The target is an LPS biosynthesis protein from Bacillota, possibly a single domain of it.

Target sequence: MKNKKLSSEEIKQIELNLLLKLDEICKKYKLRYYLCGGTLLGAVRHKGFIPWDDDIDVLMPREDFEKLLRLEKKQKQDAVEKIVSWKSGNSIYPFIKLINTNTVLKEKYLSEEFTTGIWIDIFPLDGMPDDEKIIAKKFKKIKFYKTILLTAYSEMGKGATWYAALAKRVLIPICKHLNTEKLCNKLNAISKEYPIDKSPYVGGFLWGYGPQEKMPKEFLEPVKVEFEGHMFPAPKCWDFYLTQLYGDYMQLPPENKRISHDFNVYMKENKE

Starting nanobody (VHH), numbered sequentially along the chain: EVQLVESGGGLVQAGGSLRLSCVASGIIISKNQMAWYRQPPGNERDWVATIYKDTPRYADSVKGRFTVSRDNAKNTLYLQMNSLEPEDTATYYCWDVRYVIWGQGTLVTVSS

All structures and effects described here come from a structural model, so they are plausible predictions that no experiment has checked.

## Candidate 1: R98→L

Replacing the nanobody's R98, in CDR3, with leucine is predicted to destabilize the complex severely. In the parent, here the starting design, R98 lies against the target's V80 and E81, forms a salt bridge with E81 and makes a backbone hydrogen bond to the target's N100. With leucine, the model cannot place the nanobody reliably.

Leucine removes a possible repulsion from the target's nearby K21, but it is short and cannot pair with a carboxylate. The salt bridge probably matters more than that repulsion, and R98 stays.

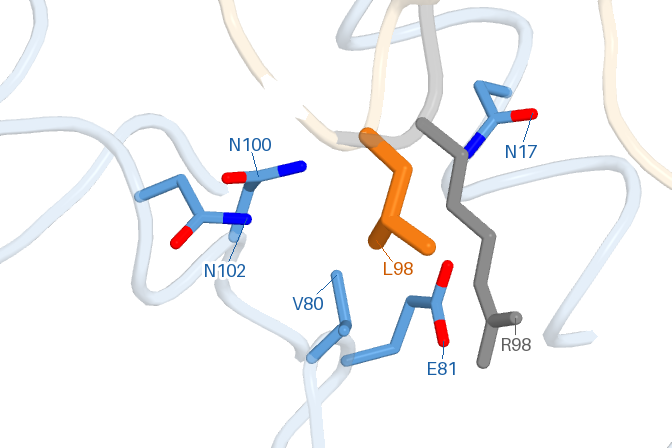
R98→L laid onto the parent's pose, with the old side chain in gray, the new one in orange and target residues including V80, E81 and N100 in blue. Here and below, any dashes link polar atoms that lie close in one sampled model; the discussion ignores those that don't recur across predictions.

## Candidate 2: Y52→K

Y52→K, in CDR2, is predicted to be strongly deleterious. The parent's tyrosine rests its ring on the target's L20 and H230 and hydrogen bonds to E24, while the lysine variant has no dependable binding mode.

A lysine could in principle pair with E24, but its thin, flexible chain is a poor substitute for a flat ring against leucine and histidine. The lost ring is the likely problem, and the parent is unchanged.

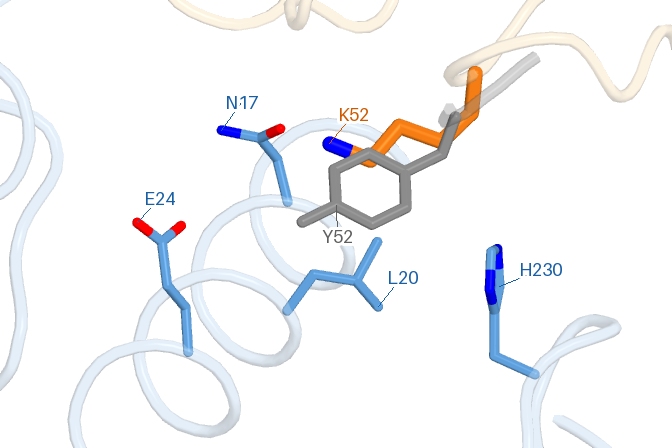
Y52→K near the target's L20, E24 and H230.

## Candidate 3: Y99→N

The CDR3 replacement Y99→N is predicted to stabilize the complex. The tyrosine leans on the target's V80 and makes a backbone hydrogen bond to N102, whereas the asparagine only grazes these residues.

The rest of the interface shifts too. The nanobody's R98 gains a backbone hydrogen bond to N102 and no longer sits close to K21, although it loses some packing against E81. Its Q33 and V97 pick up contacts with the target's N17, and its V100 loses touch with T103. The contacts at position 99 do not explain the gain, but a smaller residue may let the loop settle more comfortably. This candidate becomes the parent.

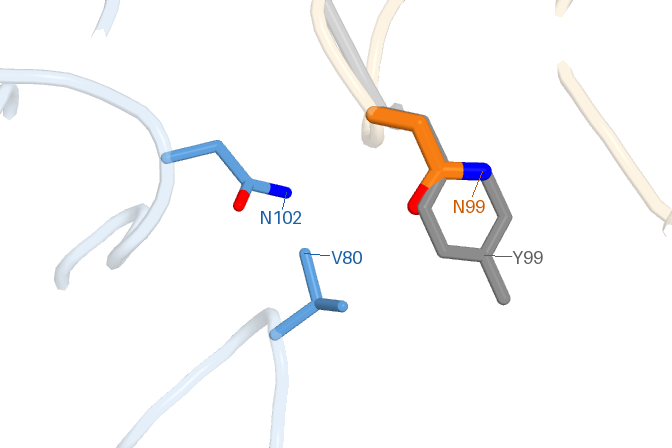
Y99→N beside the target's V80 and N102.

## Candidate 4: R57→D and N99→Q

Together, R57→D in CDR2 and N99→Q in CDR3 are predicted to be highly deleterious. The nanobody's R57 hydrogen bonds to the target's Q13 and to the backbone of E228, forms a salt bridge with E228 and lies along G229. Aspartate keeps only a faint contact with E228 and G229. Glutamine at 99 brushes V80 and N102, much as asparagine does.

R57→D is the likelier culprit, since it brings a negative charge toward a glutamate, but this pair cannot separate the two effects. Neither replacement is kept.

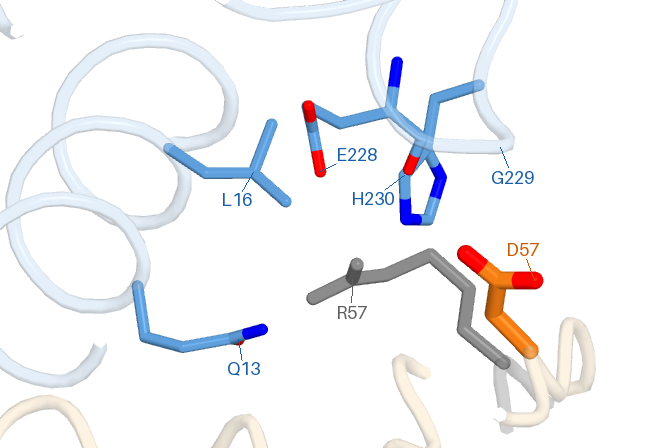
R57→D with the target's Q13, E228 and G229.

## Candidate 5: I28→D and Q33→M

Two CDR1 replacements, I28→D and Q33→M, are predicted to be beneficial in combination. Position 28 has no lasting contact with the target as either residue. At 33, glutamine hydrogen bonds to the target's Q13 and N17, while methionine lies against L16 and N17.

Methionine is flexible and nonpolar, which suits an exposed leucine on a helix, and this contact may be worth more than hydrogen bonds that compete with water. Still, the two replacements are not tested separately, so neither can take the credit.

Elsewhere, the nanobody's R98 regains its packing against E81 and gives up its backbone bond to N102. V97 loses contact with N17, and Y52 no longer bonds to E24. Both replacements join N99 in the new parent.

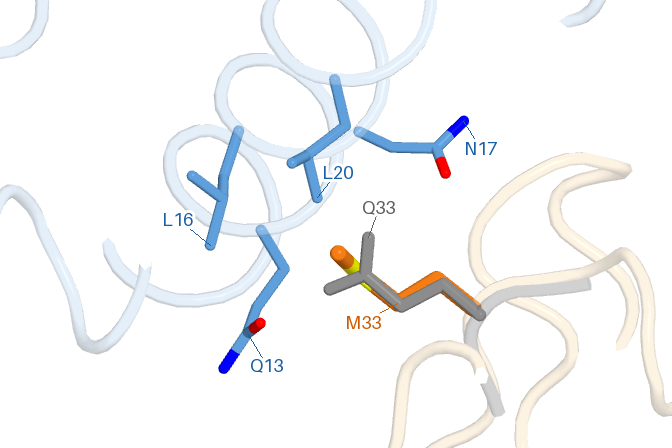
Q33→M next to the target's Q13, L16 and N17.

## Candidate 6: R57→D

On its own, R57→D is predicted to destabilize the complex greatly. In the current parent, this CDR2 arginine lies along the target's E228 and G229, engaging both the carboxylate and the backbone of E228. With aspartate, the model finds no convincing arrangement of the two proteins.

Reversing the charge is therefore enough for a large predicted loss, which supports the reading of candidate 4, although the parent differs. R57 is retained.

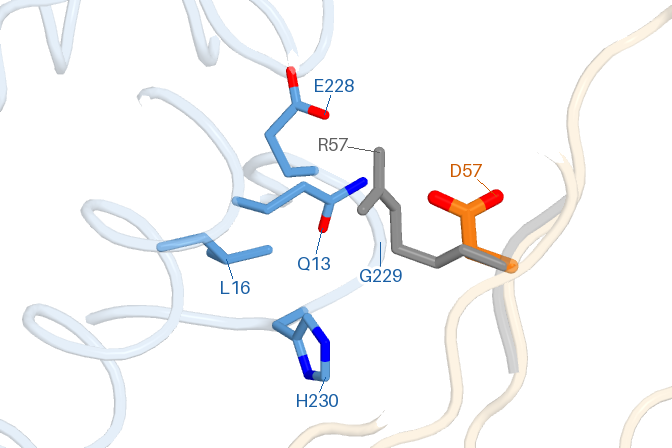
R57→D laid onto the parent's pose, near the target's E228, G229 and H230.

## Candidate 7: V97→S

A large destabilization is predicted for V97→S in CDR3. Valine sits against the target's Q13 and I14, and serine keeps only the contact with Q13.

The branched, nonpolar valine is a natural partner for isoleucine. Serine is smaller and polar, so it probably leaves I14 poorly covered. The parent keeps its valine.

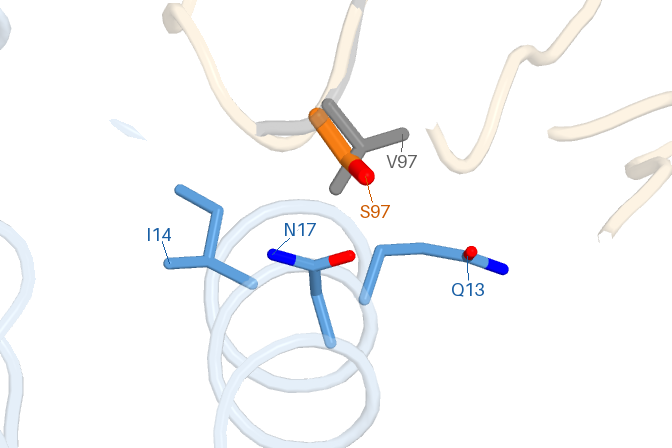
V97→S beside the target's Q13, I14 and N17.

## Candidate 8: R57→H

Histidine in place of R57 is predicted to be very deleterious. It still touches the target's G229, but the salt bridge, the backbone hydrogen bond and the packing that arginine has with E228 all disappear.

Histidine is shorter than arginine and mostly uncharged at neutral pH. Avoiding a negative charge is apparently not enough here, and the side chain seems to need to engage E228. The replacement is dropped.

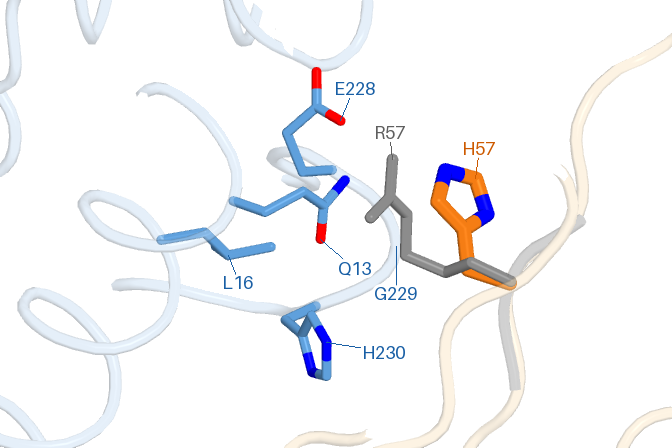
R57→H near the target's E228, G229 and H230.

## Candidate 9: N99→G and V100→S

Changing adjacent CDR3 residues, N99→G and V100→S, is predicted to destabilize the complex sharply. In this parent, N99 makes a backbone hydrogen bond to the target's N102, and V100 nestles among I14, N102, T103 and M267. Glycine only skims N102 and M267, and serine is left with a marginal contact to M267.

Some contacts appear elsewhere, as the nanobody's W47 reaches Q13, Y52 bonds to E24 and R98 makes a backbone bond to N102, but they do not compensate. Serine probably underfills a largely nonpolar site, and glycine may loosen the loop. Their shares of the loss are unknown, and neither is carried forward.

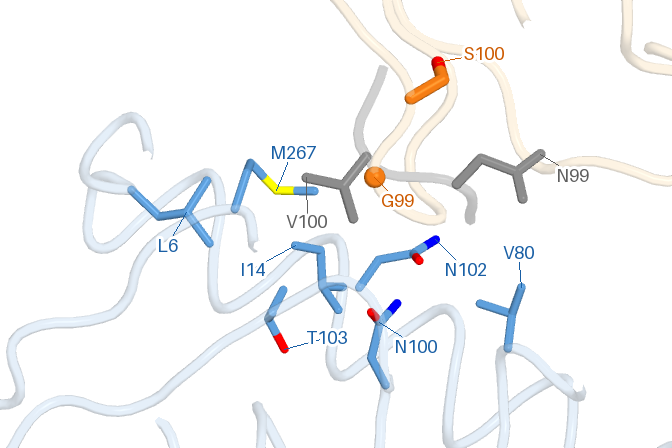
N99→G and V100→S among target residues including I14, N102, T103 and M267.

## Candidate 10: R57→T and R98→Y

The pair R57→T in CDR2 and R98→Y in CDR3 is predicted to be severely deleterious. Threonine makes no persistent contact with the target, so the hold on E228 and G229 is gone. Tyrosine lies against the target's V80 and N100 and makes a backbone hydrogen bond to N102, but it lacks arginine's salt bridge to E81.

The ring does find a surface to rest on, yet both acidic target residues lose their partners. Either loss could account for the result, and both arginines stay.

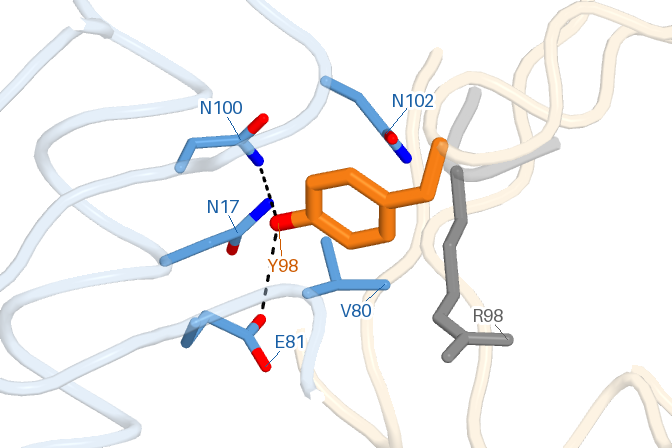
R98→Y with the parent laid onto the new pose, near the target's V80, E81, N100 and N102.

## Candidate 11: R57→Y and V97→Q

Combining R57→Y in CDR2 with V97→Q in CDR3 is predicted to destabilize the complex heavily. The parent's contacts from R57 to the target's E228 and G229, and from V97 to Q13 and I14, have no counterpart to inspect because the variant's placement is too uncertain.

Tyrosine can donate a hydrogen bond but has no positive charge, and glutamine puts a longer, polar group beside I14. Both are plausible causes, and the parent stands.

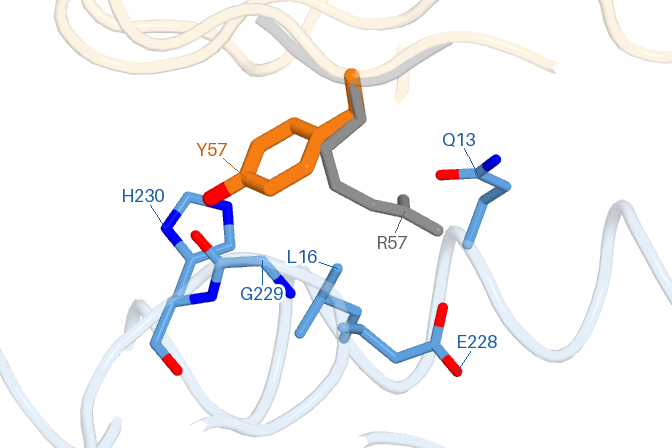
R57→Y laid onto the parent's pose, with the target's E228, G229 and H230.

## Candidate 12: R57→L

For R57→L, the predicted effect is strongly deleterious. Where arginine anchors CDR2 to the target's E228 and G229, leucine leaves the model without a trustworthy complex.

Leucine can mimic part of arginine's aliphatic stem, but it offers neither a charge nor a side-chain hydrogen bond. Taken with aspartate and histidine, this suggests that the position depends on a long side chain with a positive tip. Leucine is not adopted.

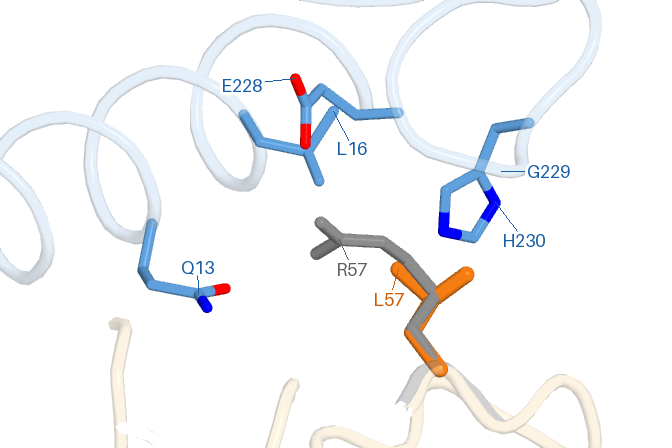
R57→L laid onto the parent's pose, close to the target's E228 and G229.

## Candidate 13: R98→L

R98→L, now made in the parent carrying D28, M33 and N99, is again predicted to be highly deleterious. Arginine still lies against the target's V80, pairs with E81 and makes a backbone bond to N100, and the leucine variant again cannot be positioned with confidence.

Leucine could make the same backbone bond, so the repeated loss points to the side chain, most likely its charge and reach toward E81. R98 remains.

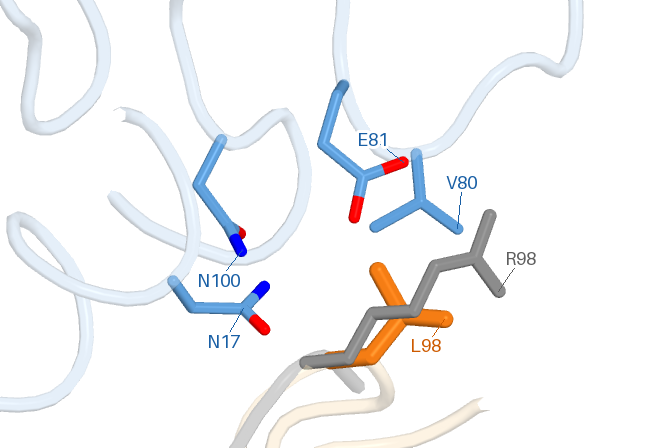
R98→L laid onto the parent's pose, beside the target's V80, E81 and N100.

## Candidate 14: I29→V and K31→L

The CDR1 replacements I29→V and K31→L are predicted to be roughly neutral together. Neither position is in regular contact with the target before or after, which probably explains the tolerance.

There are small shifts elsewhere. The nanobody's Y52 bonds to E24 and R98 makes a backbone bond to N102, while R57 loses packing against E228 and V100 against N102. With no clear gain, the parent is kept.

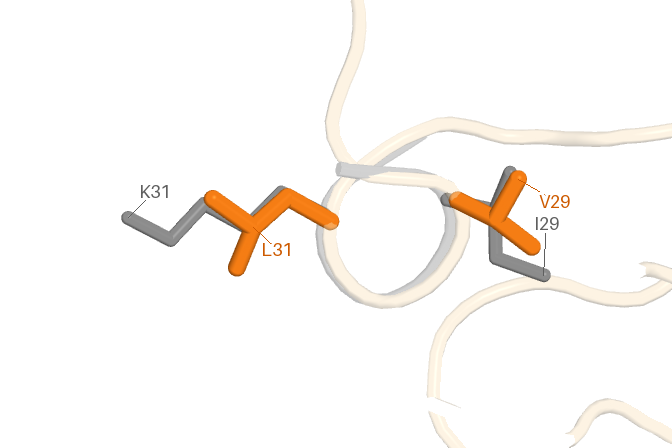
I29→V and K31→L, with no target residue close enough to be drawn.

## Candidate 15: V100→Q

V100→Q in CDR3 is predicted to destabilize the complex by a wide margin. The parent's valine fits between the target's I14, N102, T103 and M267, and with glutamine no reliable binding mode emerges.

Glutamine is longer, and its amide would be costly to bury beside isoleucine and methionine. Along with the serine in candidate 9, this suggests that the site prefers a compact, nonpolar residue. The replacement is discarded.

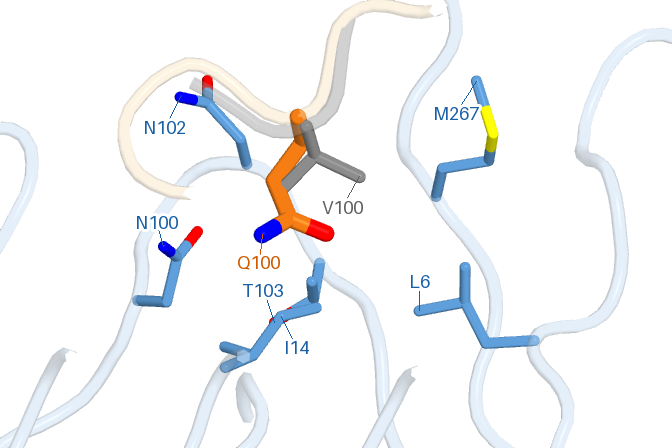
V100→Q laid onto the parent's pose, among the target's I14, N102, T103 and M267.

## The resulting design and what the target wants

The best design overall is candidate 5, which carries I28→D, Q33→M and Y99→N. Its interface is modelled with confidence, and it is predicted to form a much more stable complex than the starting nanobody.

Final sequence: EVQLVESGGGLVQAGGSLRLSCVASGIDISKNMMAWYRQPPGNERDWVATIYKDTPRYADSVKGRFTVSRDNAKNTLYLQMNSLEPEDTATYYCWDVRNVIWGQGTLVTVSS

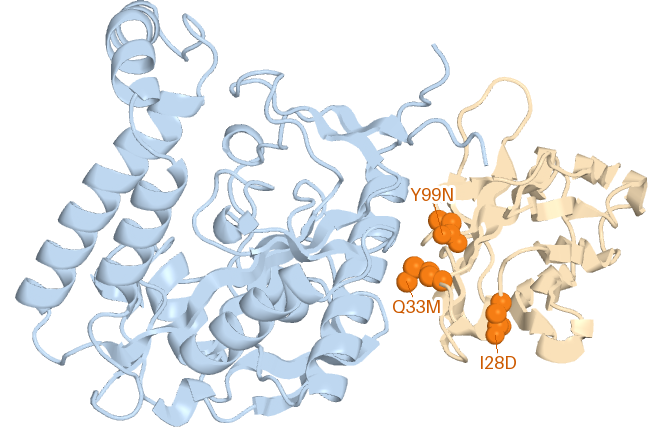
The whole final complex, with the target in pale blue, the nanobody in pale orange and the side chains that differ from the start as orange spheres.

The predictions favor a binder that covers the target's helix from E9 to L20, largely with nonpolar and aromatic side chains. The nanobody's V97 and V100 should stay compact and hydrophobic against I14, with V100 also reaching M267. Position 52 appears to need its ring against L20 and H230, whereas its hydrogen bond to E24 seems dispensable. Methionine at 33 suits L16, though it is only tested together with D28. The nanobody's Y37, W47, T50, T55, W95 and W102 also contact the target but are never varied, nor is R45, which sits near the like-charged target residue K4.

Around this surface, the predictions favor long, positively charged side chains, with R57 for the target's E228 and R98 for its E81. Asparagine is preferred to tyrosine at 99, and the noncontacting positions 29 and 31 tolerate the pair of changes tried. The changes to avoid are removing or reversing either arginine's charge, exchanging the ring at 52 for lysine, and putting polar residues at 97 or 100.